The target is an aldolase from Alphaproteobacteria.

Target sequence: MSAPICTQKKTTFQKGHFMSTFDDRERAEEARYALDQETQFKVMARRNKLLGIWAADLMGLSGADAEAYAKSVVLADLEEAGDEDVFRKVRKDFDEAGIDRTDARIREQMAQLLPIAREQILKDK

Starting minibinder: SSLENLVDLIVEYGRMLIEELGVSPEKAFEVMVRKLFFYIGASPEARERIHRKRMRKFRRELRRLGRVDYEIVRELLLEVVDDIQAAN

Predicted structure:
Amino acid sequence: MSAPICTQKKTTFQKGHFMSTFDDRERAEEARYALDQETQFKVMARRNKLLGIWAADLMGLSGADAEAYAKSVVLADLEEAGDEDVFRKVRKDFDEAGIDRTDARIREQMAQLLPIAREQILKDK
Amino acid sequence: SSLENLVDLIVEYGRMLIEELGVSPEKAFEVMVRKLFFYIGASPEARERIHRKRMRKFRRELRRLGRVDYEIVRELLLEVVDDIQAAN
Repeated sequence: MSAPICTQKKTTFQKGHFMSTFDDRERAEEARYALDQETQFKVMARRNKLLGIWAADLMGLSGADAEAYAKSVVLADLEEAGDEDVFRKVRKDFDEAGIDRTDARIREQMAQLLPIAREQILKDK
Repeated sequence: SSLENLVDLIVEYGRMLIEELGVSPEKAFEVMVRKLFFYIGASPEARERIHRKRMRKFRRELRRLGRVDYEIVRELLLEVVDDIQAAN
């Protein structure tokens, strides 16, 4: 039963091995899983930063104020599935700033930014 | 290693929660541990046991030092990683 995973099939660095024994495959999968976890953390942080930039623009913030706002959105992710925390922060800030965007529009932006963030993180590797 | 890199990222995130947002050290440590549970994966039962054990040690060190020591936080989060792996 061959693993569907071969180091030649992945762009992440699996030591230059192609077919492995069971132990080598297991170690390769563990290394890839660990790298995926670090990457996943970075992707979520990037997605939240991009959302903050989008929201800051709508609220008329620019320069350092926009960057500080985007950082605050990244840091709002306090729970393990922290999309709700981030949504609530943007929702609250829009209400206070008089920005007329629906809950659905905000959530749509969060979803649309995820693949963009992923692409950016993967290019930075 | 990539898990050590993940831990380093989470420690920096926790430092910003504490020093820039004023989150209490105990709450920030809880958040950091929950991030590890989420990204590595741990059963609900293991999560409670591991969190309680490592939070007790974190509180003990915080009392001993009177401040947050991020190298100790890093060590504790690496122990959490080990605990998760042992439970899986």

Every structure and binding outcome described here is computationally predicted rather than measured.

## Candidate 1

The binder mutations Tyr13→Trp and Leu21→His are predicted to be beneficial and are carried forward. In helix 1, Trp13 still packs against target Phe41, but trades tyrosine's hydrogen bonds to the target's Leu75 and Asp77 backbone for packing against Asp77 and Leu78. His21, like leucine, touches target Leu75. The broader indole surface may help, although neither mutation is tested alone.

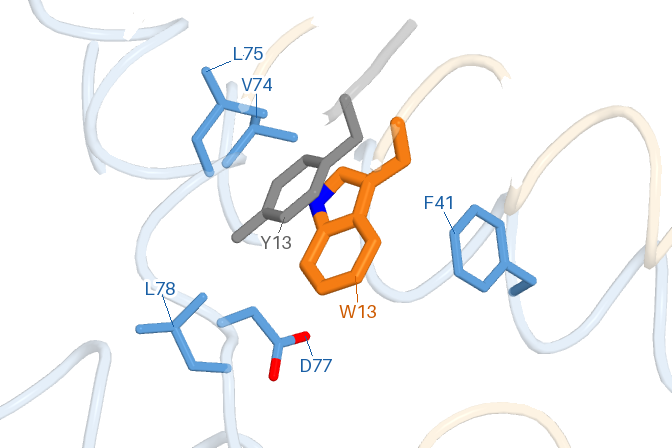
Tyr13→Trp, with the old side chain gray, the new one orange, and target Phe41, Asp77 and Leu78 blue. Only one of the repeated predictions is pictured each time, with dashes for its possible hydrogen bonds; the text follows the consensus of the predictions, so the two can differ.

## Candidate 2

Lys35→Glu with Ile40→Tyr, both in helix 2, is far inferior by the score to the best design so far. Lys35 forms a salt bridge with target Asp77 and hydrogen bonds to that loop's backbone, whereas Ile40 only grazes target Gln37. No reliable binding arrangement emerges, plausibly because the acidic loop repels glutamate.

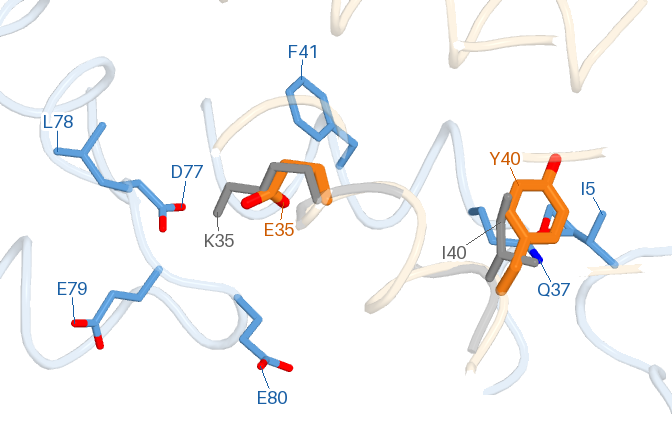
Lys35→Glu and Ile40→Tyr overlaid on the earlier pose, near target Gln37 and Asp77.

## Candidate 3

Phe38→Asn and Ile40→His are predicted to be strongly deleterious. Asn38 keeps phenylalanine's contact with target Glu80 but loses Ala81, and His40 finds no consistent partner. Binder Lys35 also loses its hydrogen bond to the target's Glu79 backbone, so removing the ring may loosen the hold on this loop.

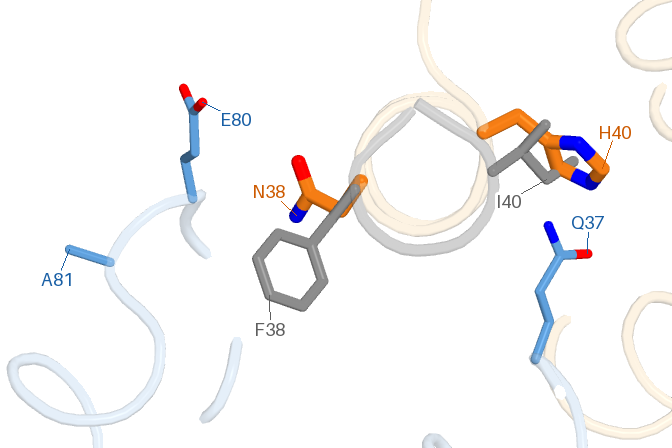
Phe38→Asn and Ile40→His beside target Gln37, Glu80 and Ala81.

## Candidate 4

Combining His21→Arg with Ile40→Ala is superior by the score and gives the new best design so far. Where histidine rested against target Leu75, arginine hydrogen-bonds to its backbone and packs against Leu78, as suits a long side chain tipped with donors. Ala40 remains marginal to the interface, while binder Ser2 gains hydrogen bonds to target Gln37 and Glu38. Either mutation could contribute.

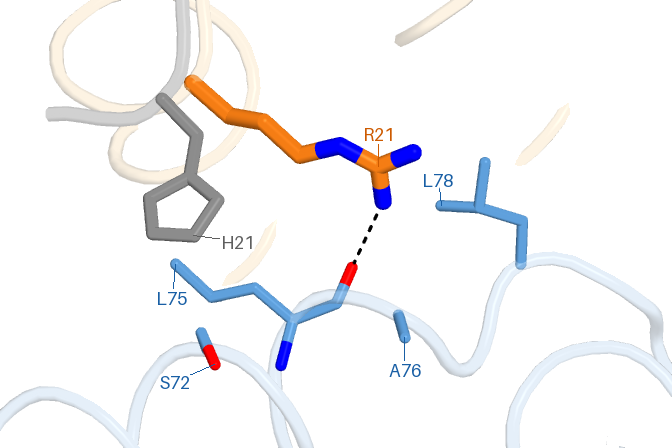
His21→Arg beside target Leu75, Ala76 and Leu78.

## Candidate 5

Val31→Phe plus Lys35→Asp is predicted to be highly deleterious, and the binder cannot be placed with confidence. Aspartate puts a negative charge where lysine paired with target Asp77. Phenylalanine may also be too bulky for the spot where Val31 meets target Leu78.

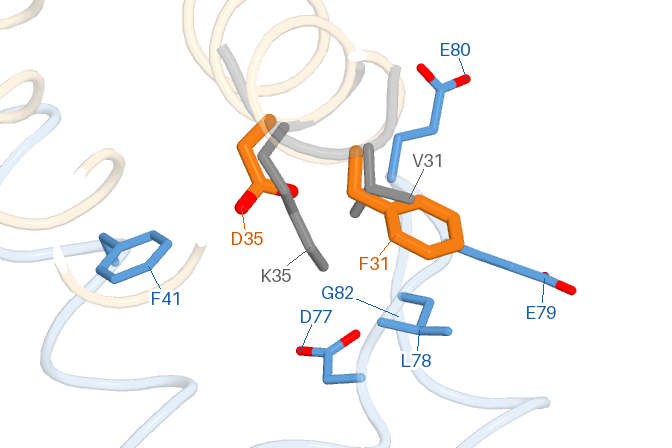
Lys35→Asp and Val31→Phe overlaid on the earlier pose, near target Asp77 and Leu78.

## Candidate 6

With Ser2→Glu and Tyr39→Ile, the design is far inferior by the score, and its pose is uncertain. Ser2 had hydrogen-bonded to target Gln37 and Glu38, and Tyr39 had covered target Gln40 and Phe41. Glutamate may be unwelcome near the target's acidic Asp36 and Glu38, and branched isoleucine may poorly replace a flat ring.

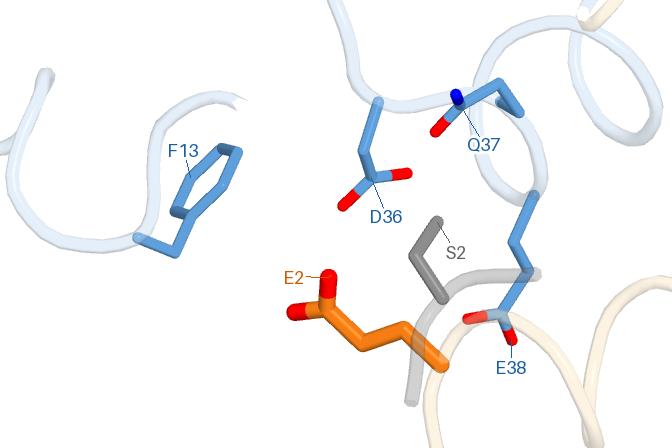
Ser2→Glu overlaid on the earlier pose, near target Asp36, Gln37 and Glu38.

## Candidate 7

Leu6→Met and Tyr39→Lys are predicted to be severely deleterious, yielding no dependable complex. Both original residues contact target Phe41, one from each interface helix. Substituting flexible side chains, one of them charged, probably disrupts the nonpolar packing around that ring.

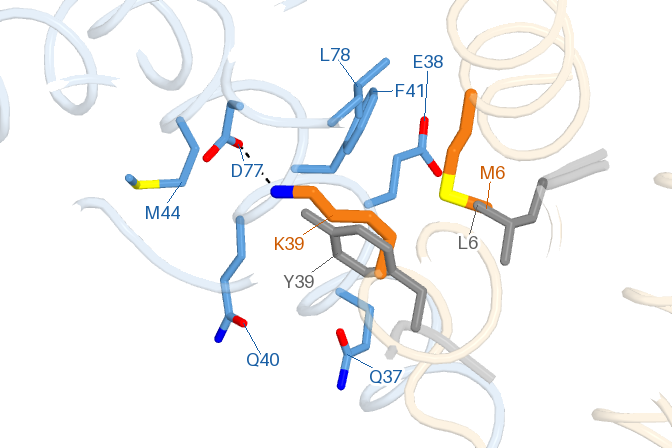
Tyr39→Lys and Leu6→Met beside target Gln37, Gln40 and Phe41.

## Candidate 8

The helix 1 pair Ile10→Trp and Met16→Tyr is much inferior by the score. Ile10 ordinarily touches target Phe41, and Met16 touches target Leu75. Larger aromatic groups may overfill these sites, although the new pose is too uncertain to show this.

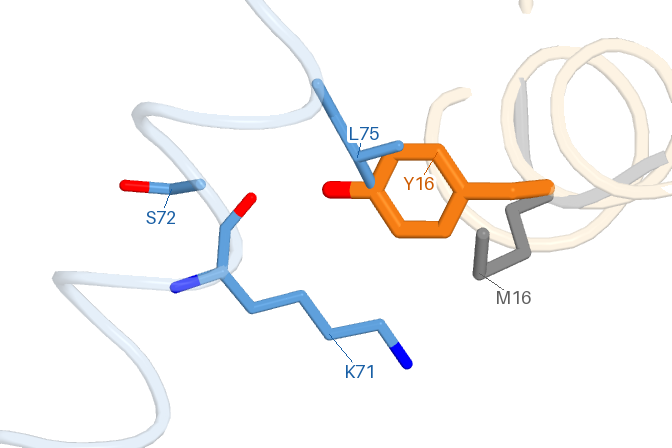
Met16→Tyr overlaid on the earlier pose, near target Lys71 and Leu75.

## Candidate 9

Introducing Asn5→Tyr and Trp13→Val is predicted to be strongly deleterious and leaves the binding mode unresolved. Asn5 had hydrogen-bonded to target Glu38, while Trp13 spanned target Phe41 and Asp77. Valine is probably too short to bridge that distance, and tyrosine may not reproduce asparagine's bond.

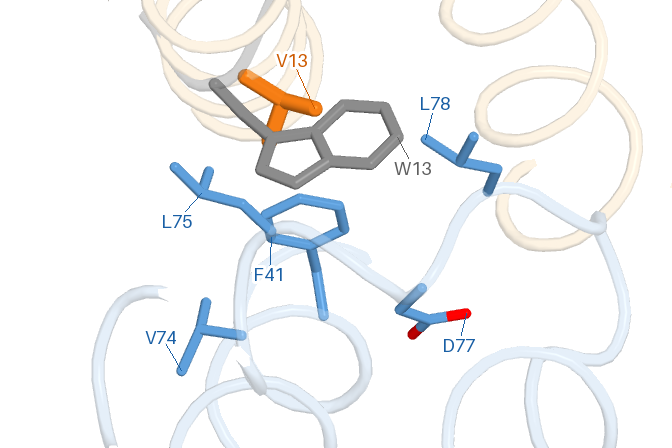
Trp13→Val overlaid on the earlier pose, near target Phe41 and Asp77.

## Candidate 10

Arg34→Asn with Tyr39→Phe is predicted to be neutral and is not retained. Phe39 preserves the packing against target Gln40 and Phe41 and adds Met44, while the shorter Asn34 nearly loses contact with target Glu80. This suggests that the ring at binder position 39 matters more than the hydroxyl, though opposing effects could cancel.

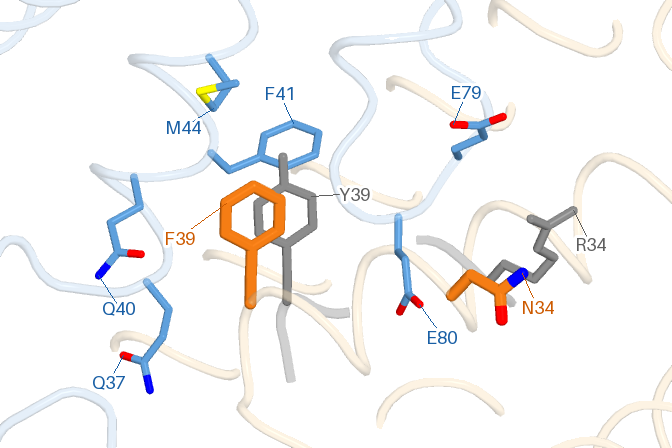
Tyr39→Phe and Arg34→Asn beside target Phe41, Met44 and Glu80.

## Candidate 11

Met16→Trp and Tyr39→Thr make the design far inferior by the score, with no trustworthy placement on the target. Small, polar threonine is unlikely to cover target Gln40 and Phe41 as tyrosine does. Tryptophan may also crowd target Leu75, where methionine fits.

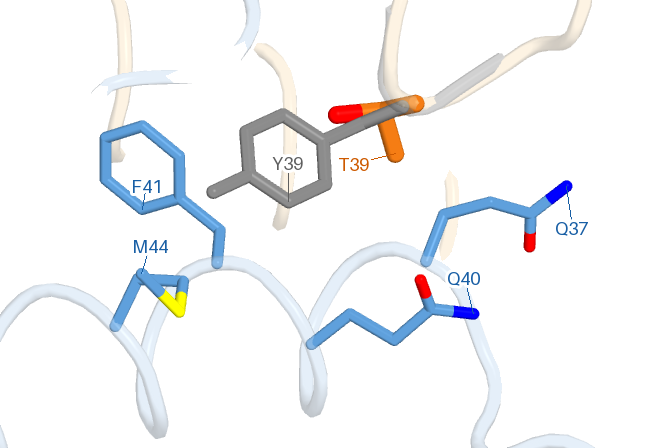
Tyr39→Thr overlaid on the earlier pose, near target Gln40 and Phe41.

## Candidate 12

Together, Arg21→Val and Ala40→Gln are predicted to be deleterious. Valine touches target Leu75 but lacks arginine's hydrogen bond to it and the packing against Leu78. Gln40 gains a hydrogen bond to target Gln37, while binder Ser2 loses its bonds to that residue. The gains apparently fail to offset the losses.

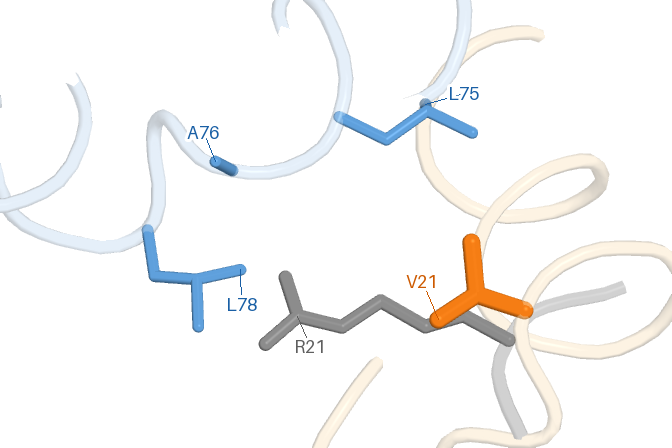
Arg21→Val beside target Leu75 and Leu78.

## Candidate 13

Trp13→Tyr and Ala42→Trp are predicted to be beneficial, and both enter the best design so far. The restored tyrosine packs against target Phe41, Val74 and Leu75 and hydrogen-bonds to the backbone of Val74 and Asp77. The binder shifts, its Arg34 forming a salt bridge with target Glu79 and its Ala40 backbone bonding to target Gln37.

Binder position 42, in a loop, makes no persistent target contact before or after, so contacts do not explain any contribution from it. Candidate 1 included the opposite exchange at position 13, so the preferred ring may depend on its surroundings, or the accompanying mutations may account for the gains.

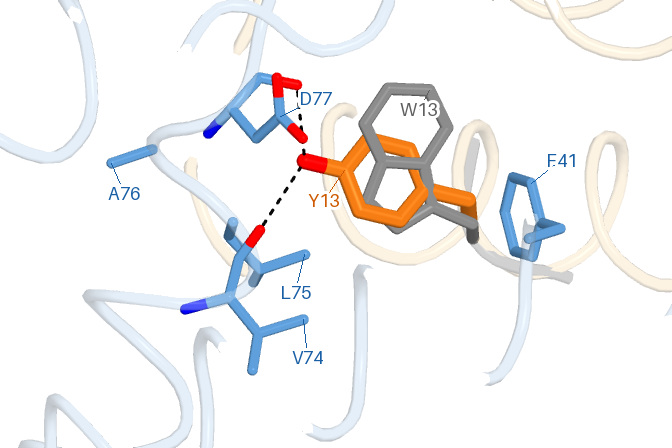
Trp13→Tyr with the old binder overlaid on the new pose, near target Phe41, Val74 and Asp77.

## Candidate 14

Pairing Lys35→Glu with Ala40→Ile is far inferior by the score and produces no convincing pose. The charge reversal removes lysine's salt bridge to target Asp77. Ala40 bonds to target Gln37 through its backbone, and earlier designs accommodate isoleucine there, making Glu35 the likelier cause.

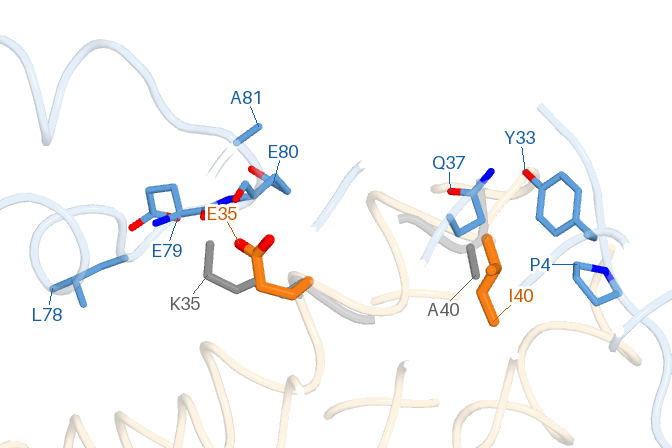
Lys35→Glu and Ala40→Ile overlaid on the earlier pose, near target Gln37 and Glu79.

## Candidate 15

Leu9→Ile plus Arg21→Trp is predicted to be highly deleterious, leaving the complex poorly defined. Leu9 lies against target Glu38, Phe41 and Lys42, where different branching could spoil the fit. Rigid tryptophan is also unlikely to reproduce arginine's hydrogen bond to the target's Leu75 backbone.

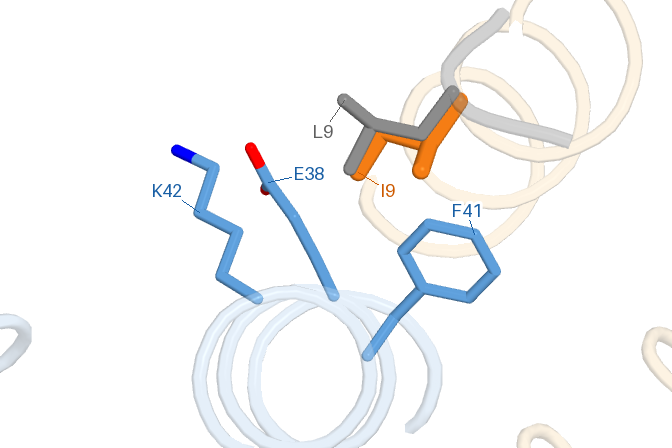
Leu9→Ile overlaid on the earlier pose, near target Glu38, Phe41 and Lys42.

## Candidate 16

Glu75→Lys and Gln85→Glu leave the design essentially unchanged by the score and are not kept. Although the pose shifts, neither of these helix 4 positions steadily engages the target before or after, which probably explains the tolerance of altered charge.

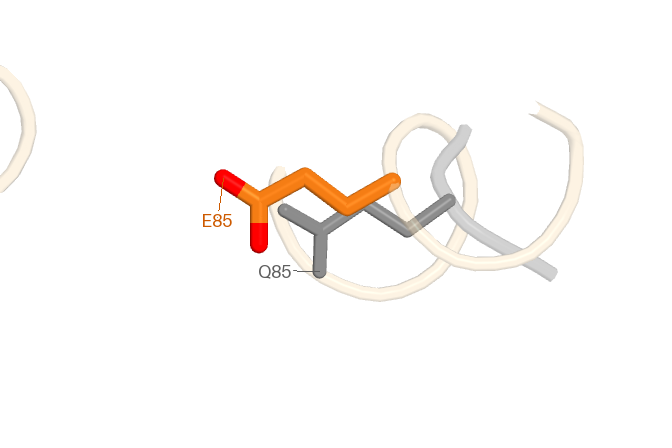
Gln85→Glu with the old binder overlaid on the new pose and no target residue close enough to draw.

## Candidate 17

Leu6→Lys and Tyr13→Thr are predicted to be strongly deleterious, and no reliable pose is found. Lysine brings a charge to where leucine packed against target Gln37 and Phe41. Threonine retains a hydroxyl but probably lacks tyrosine's reach to the backbone of target Val74 and Asp77.

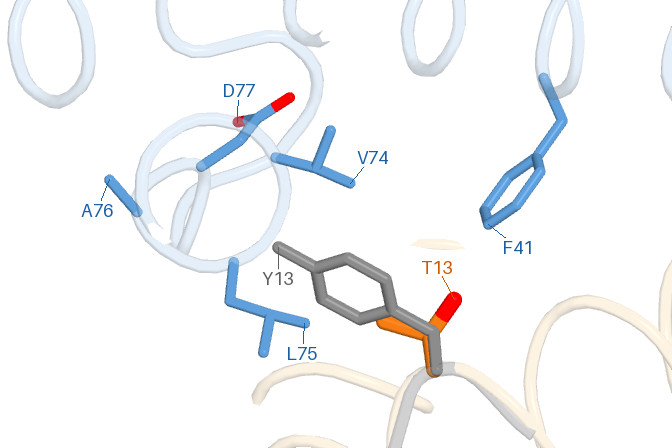
Tyr13→Thr overlaid on the earlier pose, near target Phe41, Val74 and Asp77.

## Final design and target preferences

The best design overall is candidate 13, which is far superior by the score to the start and has a confidently predicted interface. Its net mutations are Leu21→Arg, Ile40→Ala and Ala42→Trp.

Final sequence: SSLENLVDLIVEYGRMLIEERGVSPEKAFEVMVRKLFFYAGWSPEARERIHRKRMRKFRRELRRLGRVDYEIVRELLLEVVDDIQAAN

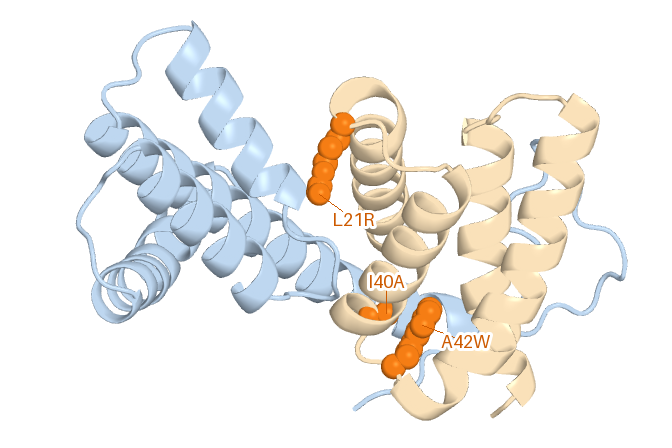
The final complex, with the target pale blue, the binder pale orange and side chains that differ from the start as orange spheres.

The predictions favor a binder that surrounds target Phe41 with aliphatic residues at positions 6, 9 and 10 and aromatic rings at 13 and 39. Tyrosine or phenylalanine appears to serve at 39, while tyrosine at 13 also bonds to the target backbone. Binder Met16, Leu17 and Val31 cover the neighboring patch formed by target Leu75 and Leu78.

Along the target's acidic Asp77–Glu80 loop, the models favor positive charges and hydrogen-bond donors, especially binder Lys35, supported by Arg21, Arg34 and Arg47. Binder Phe38 adds packing there, and alanine suffices at position 40.

Because mutations came in pairs, individual preferences remain inferences. The predictions argue against acidic residues at binder position 35, loss of the rings at 13, 38 or 39, and bulky aromatics at 10, 16, 21 or 31.